Mutations at the interface of a nanobody and an ArsR/SmtB family regulator

The target is a metalloregulator ArsR/SmtB family transcription factor from Ectobacillus ponti.

Target sequence: MAISKERFEEVADQLRVLSHPTRLQIMSLLFQNEKMNVSTIHATLDIPQSTASQHISKLKSAGLVQGTRDGLEILYEVNKENVQELKQAIQKAS

Starting nanobody, numbered sequentially along the chain: EVQLLESGGGLVQPGGSLRLSCAASGRTFSYHGEGWFRQAPGKGREFVATITKFLELTYYGDSVKGRFTISRDNSKNTAYLQMNSLRAEDTAVYYCAAGSPRSLGRLDEGEARYWGQGTQVTVSS

In silico complex, binder last:
């Protein structure tokens, strides 16, 4: 199946976003733990909370992470459907 | 810290199959690549296979391509190496390794920060 220009650009953006060590660590944490708030993420990685928030925002904008409000906080998790689609797109292009 | 525990090695006849397991524990978020190396007696350590964590991109050494398959179970933090069509030259100690490749590529030996103890695979009649 041919990949559309829009999908190709989305895949490229997702790969660019994933080419950062801190964002890869955040993805690993969220993949291993179902849901985490930013306070737990920044403390686990030993990075400033503002830094964690910036990286989570980039992951969320690329569709790799999603957030759900739970009371006064947001719980982040991997967007498993989008990650699976990214994996499939990479396998077709190789 | 991360601990890697290998299992599944043993004695098998040529043409047979084995499945190696590598269970990881500890601060497993600290790496995103894992794989297998092997060392036959009197030889250097040879790259066998890599898998990346969540994208599950796979890479194989030329001598095992088409015969070996690496996979992982993210819920168990465990990587597997399925070894089919085994040959005498596959006889070696197999080491699980984990680290952070610079790109989303194969894990080179120098990038492997954590190592298992090794499991012996012997292919003999």
């Amino acid at each position: 199946m041919a990949i559309s220009k829009e999908r190709f650009e989305e895949v490229a953006d997702q790969l660019r976003v994933l080419s950062h060590p801190t964002r890869l660590q955040i993805m690993s944490l969220l993949f291993q733990n179902e849901k985490m708030n930013v306070s737990t993420i920044h403390a686990t990685l030993d990075i400033p909370q503002s830094t964690a928030s910036q990286h989570i925002s980039k992951l969320k904008s690329a569709g790799l992470v999603q957030g759900t409000r739970d009371g006064l906080e947001i719980l982040y998790e991997v967007n498993k459907e989008n990650v699976q689609e990214l994996k499939q797109a990479i396998q077709k292009a190789s | 810290e991360v601990q890697l525990l290998e299992s599944g090695g043993g004695l098998v006849q040529p043409g047979g199959s084995l499945r190696l397991s590598c269970a990881a524990s500890g601060r497993t978020f600290s790496y995103h690549g894992e794989g297998w190396f092997r060392q036959a007696p009197g030889k250097g350590r040879e790259f066998v296979a890599t898998i990346t964590k969540f994208l599950e991109l796979t890479y194989y050494g030329d001598s095992v391509k088409g015969r070996f398959t690496i996979s992982r179970d993210n819920s168990k933090n465990t990587a597997y190496l399925q070894m089919n069509s085994l040959r005498a030259e596959d006889t070696a100690v197999y080491y699980c390794a984990a680290g952070s490749p610079r790109s989303l590529g194969r894990l080179d030996e120098g990038e492997a920060r954590y190592w298992g103890q090794g499991t012996q695979v012997t292919v003999s009649s």

No experimental measurement supports the structures or binding outcomes below; all are computed predictions.

In the first trial, F29R, K53R and E56D raise predicted binding greatly over the starting design. In CDR1, R29 keeps the contacts of F29 with target L29 and T44 but leaves L45. In CDR2, K53 only grazes the target, whereas R53 makes a backbone hydrogen bond to target Q32. The shorter D56 gives up the salt bridge from E56 to target K87, which is evidently dispensable here. The pose also shifts: binder S30 and H32 engage target Q25, binder F54 trades target L24 for S28, and binder T28 loses its hydrogen bond to target Q32. The gain may come from this reseating and cannot be assigned to one mutation. All three are carried forward in the reference, the best design so far.

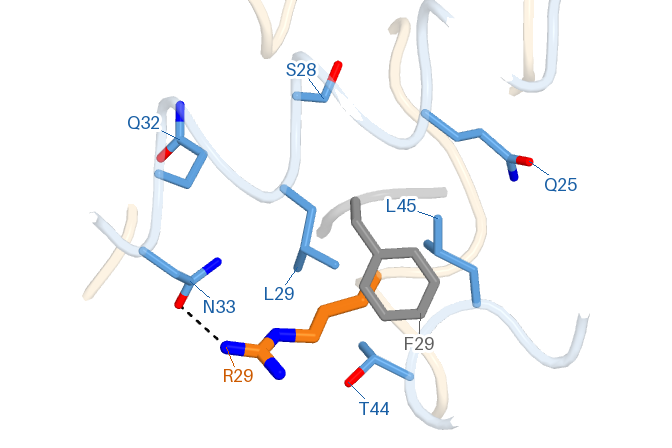
F29R near target L29, T44 and L45, with the old side chain gray, the new one orange and target residues blue. Dashes in these pictures mark polar contacts in a single prediction; the text goes by what most predictions agree on, which may be fewer bonds.

Versus the reference, R53P, F54Y and L57T are predicted to bind far worse. The variant has no reliable pose, so only the old contacts offer clues. Binder F54 lies against target L18, M27, S28, F31 and V83, a largely hydrophobic helical surface that may not accommodate a hydroxyl. Threonine offers target I90 less hydrocarbon than L57 does, and proline constrains the backbone where R53 bonds to target Q32.

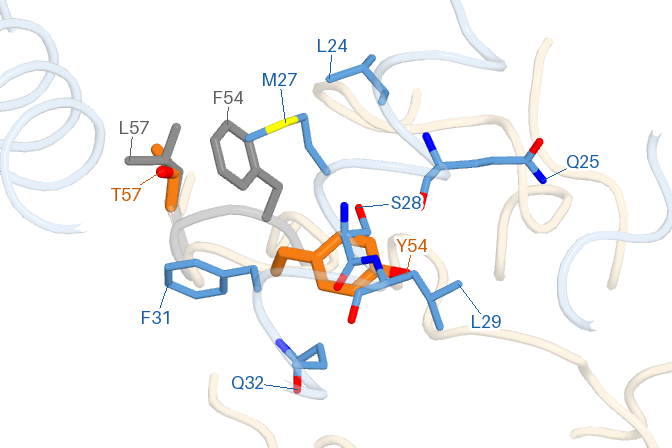
F54Y and L57T laid onto the reference pose, near target M27, S28 and F31.

The predicted consequence of H32S and L104F is greatly weakened binding. In CDR1, the small serine keeps the histidine's contact with target Q25 but loses L24. In CDR3, L104 touches target L24, while F104 also reaches L15, L18 and I90. Broader contact therefore does not ensure a better design. The loss of histidine or strain from the larger ring could be responsible, but the contacts do not settle which.

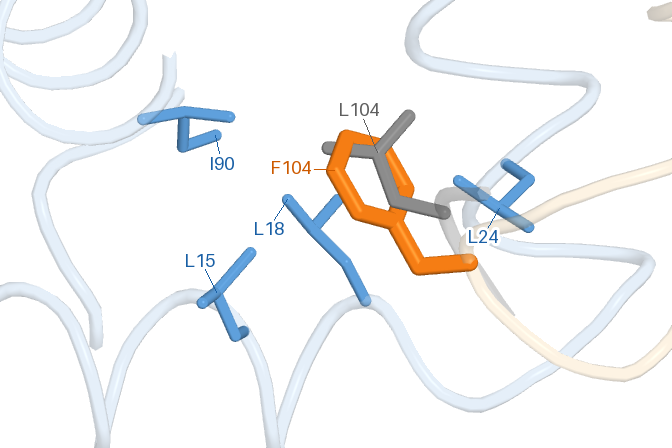
L104F among target L15, L18, L24 and I90.

For F54L and L55M, the computed verdict is a large loss. L54 still meets target M27, S28 and F31 but no longer L18 or V83. M55 retains the leucine's contacts with target V83, L86 and K87 while losing F31. Hydrogen bonds from binder R53 to target Q32 and from binder R102 to target H20 also disappear. Both replacements are hydrophobic, which suggests that shape matters here as well as polarity.

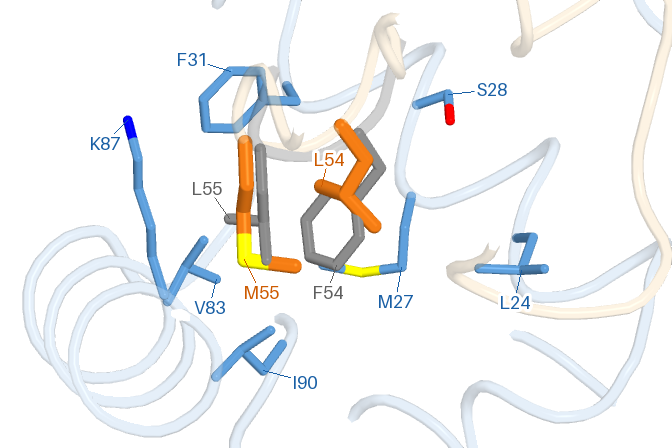
F54L and L55M beside target M27, F31, V83 and K87.

Here D56S and L104D lower predicted binding sharply, and the complex cannot be placed with confidence. Binder D56 only brushes the target, so serine has little to disrupt. The likelier cause is the carboxylate at 104, which replaces a leucine resting against target L24 and would be costly to bury.

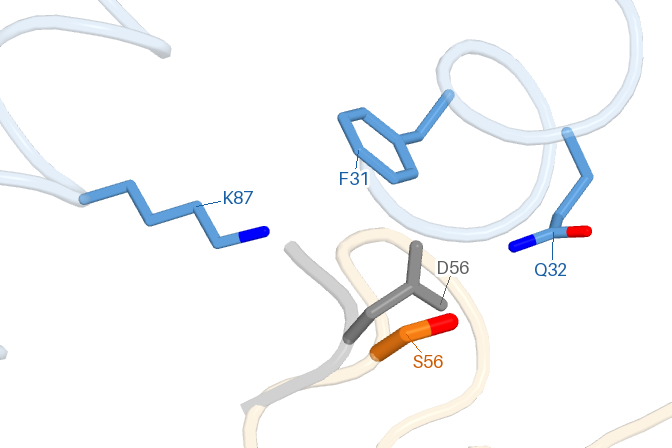
D56S laid onto the reference pose, near target F31, Q32 and K87.

Relative to the reference, R29F, L55G and A112V are expected to bind much worse, with no dependable pose. Glycine removes the side chain that meets target F31, V83, L86 and K87, and probably loosens CDR2. R29F restores the starting residue beside target L29 and T44, while binder A112 in CDR3 has no steady target contact to lose.

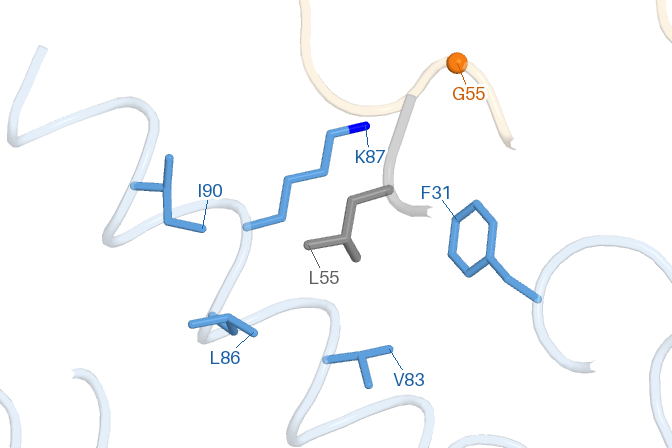
L55G laid onto the reference pose, near target F31, V83, L86 and K87.

The modelled result of L55N, D56T and S100W is much weaker binding. No convincing complex emerges. Asparagine would bring a polar amide to the largely nonpolar site of binder L55, next to a new branched residue at 56. In CDR3, tryptophan adds considerable bulk where S100 just reaches target Q25.

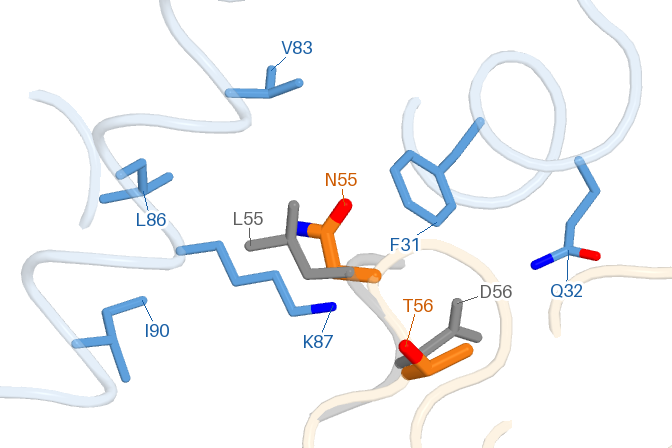
L55N and D56T laid onto the reference pose, near target F31, V83 and K87.

F54Y with L55P is predicted to be a large loss, and the pose is uncertain. Proline lacks a backbone NH and restricts the loop, so it may disturb the backbone hydrogen bond from binder L55 to target K87. Tyrosine again adds a polar group to the ring facing target M27 and F31.

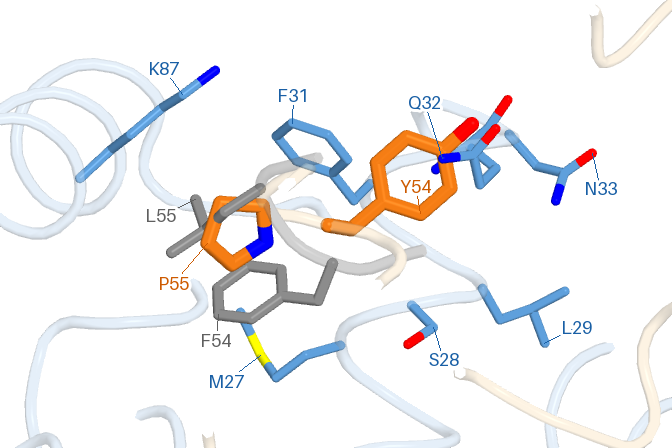
F54Y and L55P laid onto the reference pose, near target M27, F31 and K87.

Here R29G, L55H and S100V reduce computed binding severely, leaving the geometry unresolved. Glycine removes the side chain lying along target L29 and T44. Histidine is flatter and more polar than leucine, and plausibly a poor match for target V83 and L86. Any effect of valine near target Q25 is hidden by its companions.

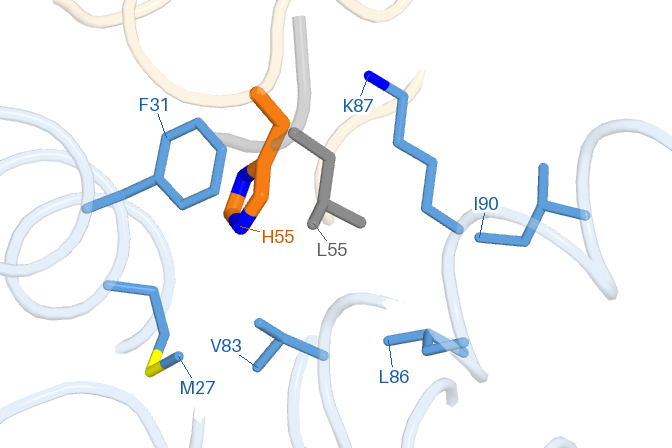
L55H laid onto the reference pose, near target F31, V83, L86 and K87.

Against the reference, F54Y, L55I and S103E are predicted to bind far worse. Without a trustworthy pose, the cause is open. Isoleucine preserves the hydrophobicity of binder L55 but branches closer to the backbone, beside the added hydroxyl at 54. Glutamate puts length and charge where binder S103 sits against S19 in a target loop.

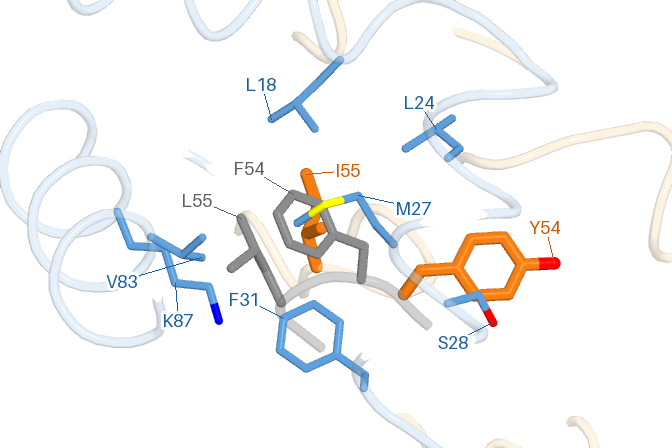
L55I and F54Y among target M27, F31, V83 and K87.

The predicted consequence of S100T and L104V is strengthened binding. Where S100 only skims target Q25, T100 hydrogen bonds to it and rests against P21. V104 exchanges target L24 for L15 and L18. Threonine's extra methyl may hold its hydroxyl in position, while the compact valine may let CDR3 settle against the hydrophobic helix. Elsewhere, binder H32 leaves target Q25 and hydrogen bonds to S28, binder F54 reaches target L86, and binder L57 reaches target Q91, although binder L55 loses target F31. The mutations share the credit, and both join the reference.

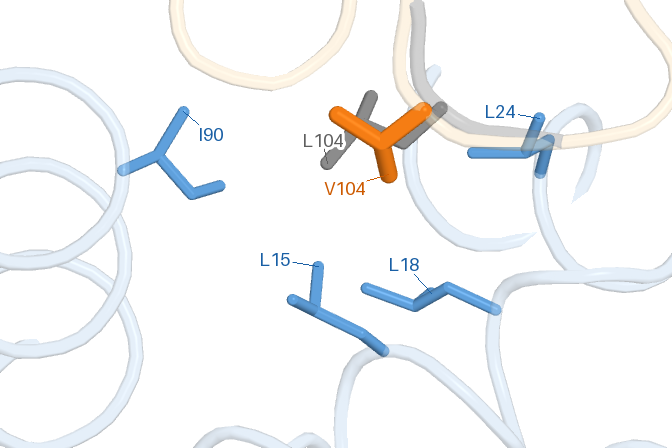
L104V among target L15, L18, L24 and I90.

For F54I, L55V and S103Q, the computed verdict is a large loss. The variant finds no settled position. Binder F54 now spans the target from L18 to L86 and makes a backbone hydrogen bond to S28, while binder L55 meets target V83 and K87. Smaller, branched replacements probably underfill this surface, and glutamine may crowd target S19.

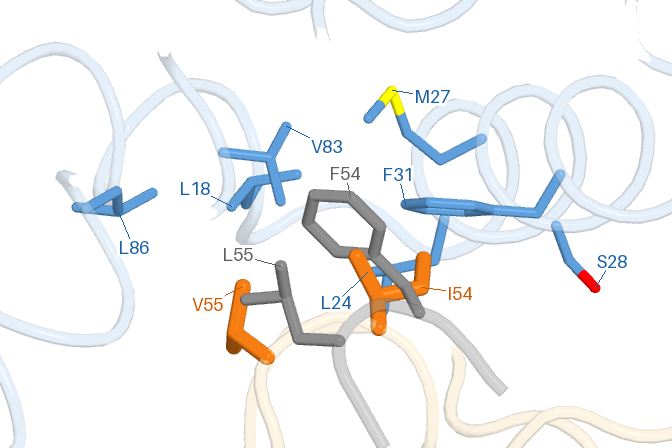
F54I and L55V among target L18, M27, F31, V83 and L86.

Here S30F, L55D and P101A lower predicted binding steeply, with no credible pose. A large ring at 30 could disturb the backbone hydrogen bond from binder S30 to target Q25. Aspartate brings charge beside target V83, and nearby K87 evidently does not rescue the variant. Binder P101 only grazes target P21 and L24 but may stiffen CDR3.

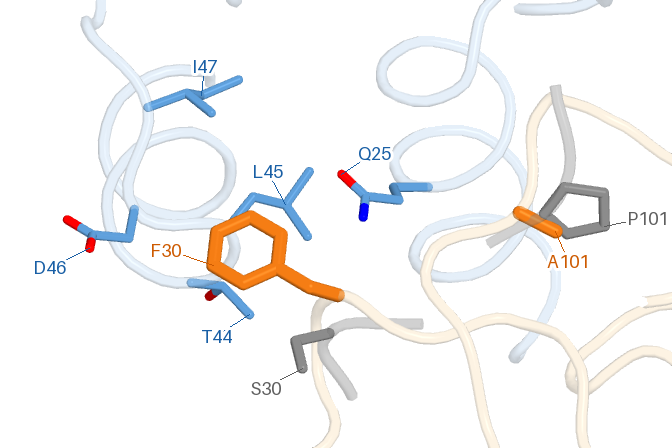
S30F and P101A laid onto the reference pose, with target Q25, T44 and L45.

Compared with the reference, R27N and F54N are expected to bind much worse, and their placement is unreliable. Binder R27 in CDR1 hydrogen bonds to the backbone of target T44, which the shorter asparagine may not reach. At 54, a small amide replaces the ring at the centre of the hydrophobic contact.

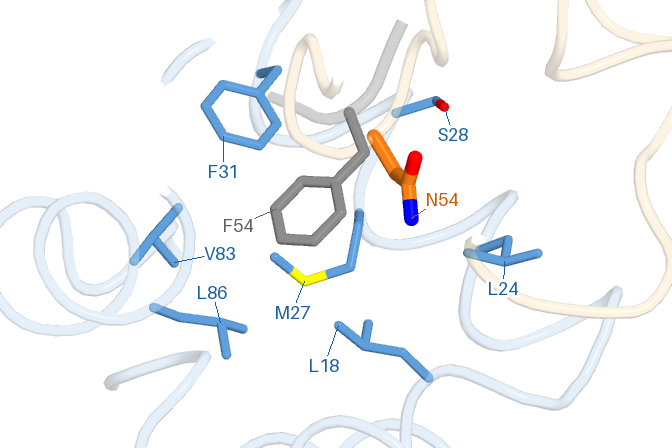
F54N among target L18, M27, F31 and V83.

The modelled effect of R29K and R53P is greatly weakened binding, without a well-defined complex. Lysine preserves the charge and much of the length of binder R29 beside target L29 and T44. Proline is the more suspect change, since it removes a side chain now touching target S28 and constrains the backbone just before binder F54.

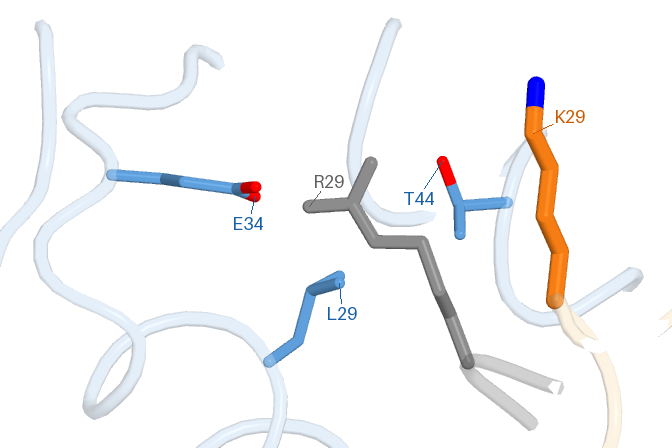
R29K laid onto the reference pose, near target L29, E34 and T44.

L55D with T100S is computed to be a large loss, and the pose is indeterminate. Serine removes the methyl from the residue contacting target P21 and Q25. Earlier references tolerate serine there, albeit with L104, so the charge beside target V83 is the more probable cause.

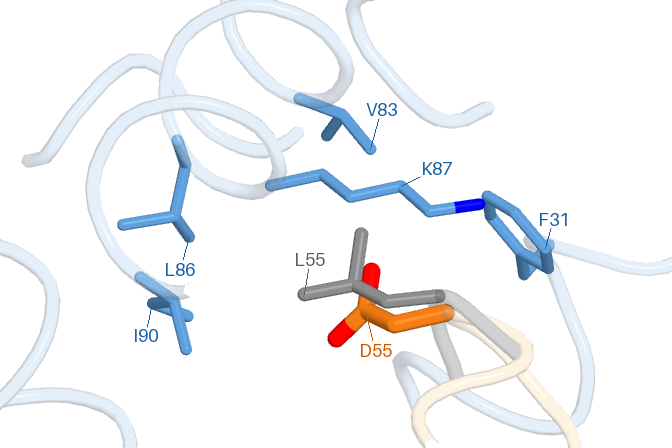
L55D laid onto the reference pose, near target V83, L86 and K87.

Here R27Y and F54M cut predicted binding sharply, and no arrangement is convincing. Tyrosine removes the guanidinium group suited to bonding with the backbone of target T44. Methionine is hydrophobic but flexible, and may not reproduce the flat face that binder F54 presents to target M27 and F31.

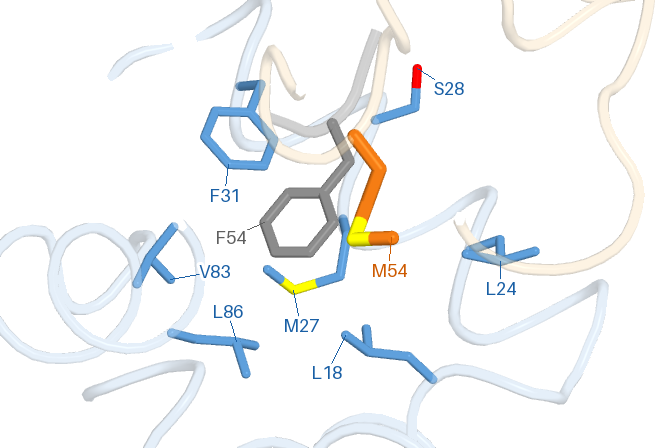
F54M among target L18, M27, F31 and V83.

Versus the reference, R53Q, R102L and S103D are predicted to bind far worse, again with an unresolved pose. Binder R102 and S103 meet the target loop at H20 and S19, and binder R53 touches target S28. The mutations remove two positive charges and add a negative one, so altered electrostatics or loop conformation could be responsible.

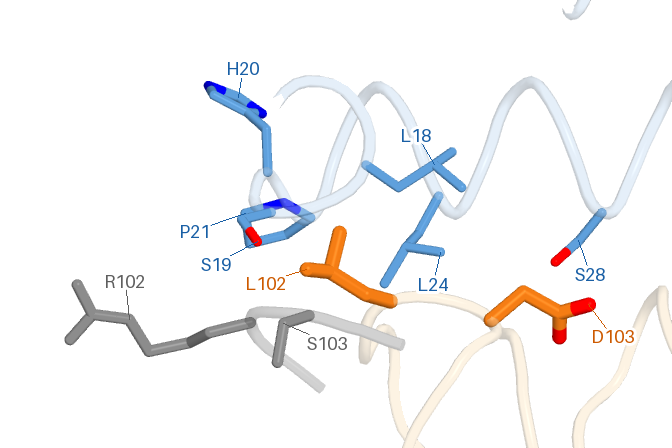
R102L and S103D laid onto the reference pose, near target S19, H20 and P21.

The predicted consequence of R27Y and R102T is much weaker binding. Neither new residue contacts the target steadily, so the hydrogen bonds to the backbones of target T44 and H20 are lost. Binder S30, H32 and L57 also release target Q25, L24 and Q91, respectively. Because R102 bonds through its own backbone, its side chain may matter indirectly, by shaping CDR3.

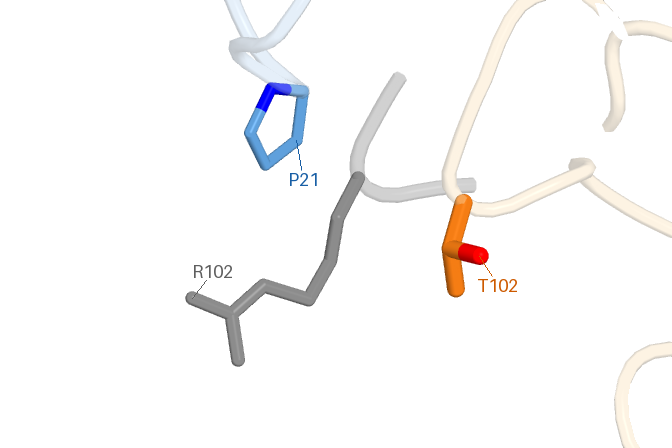
R102T near target P21.

The best design is the reference carrying F29R, K53R, E56D, S100T and L104V. It has a confidently modelled interface and is predicted to bind far better than the starting nanobody.

Its sequence is: EVQLLESGGGLVQPGGSLRLSCAASGRTRSYHGEGWFRQAPGKGREFVATITRFLDLTYYGDSVKGRFTISRDNSKNTAYLQMNSLRAEDTAVYYCAAGTPRSVGRLDEGEARYWGQGTQVTVSS

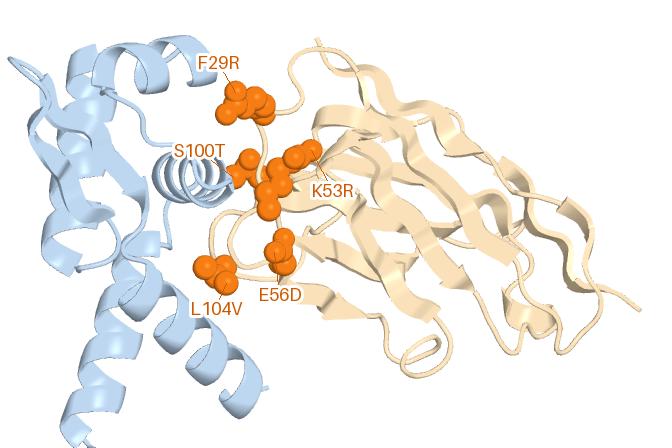
The final complex, with the target pale blue, the binder pale orange and side chains that differ from the start as orange spheres.

For this target, the predictions favor a hydrophobic core supplied by CDR2: phenylalanine at binder position 54 against target L18, M27, F31, V83 and L86, leucine at 55 against target V83 and K87, and leucine at 57 against target I90. In CDR3, they favor threonine at 100 for target P21 and Q25, paired with a compact valine at 104 for target L15 and L18. Around this core, they favor arginine at binder positions 27, 29, 53 and 102, histidine at 32 for target L24 and S28, and small serines at 30 and 103. A salt bridge to target K87 appears unnecessary. Every variant that changes binder F54 or L55 fares far worse, even with conservative replacements, as do those with proline at 53 or with aspartate or phenylalanine at 104. These changes are best avoided, although each is tested only alongside other mutations, so the individual preferences remain inferences.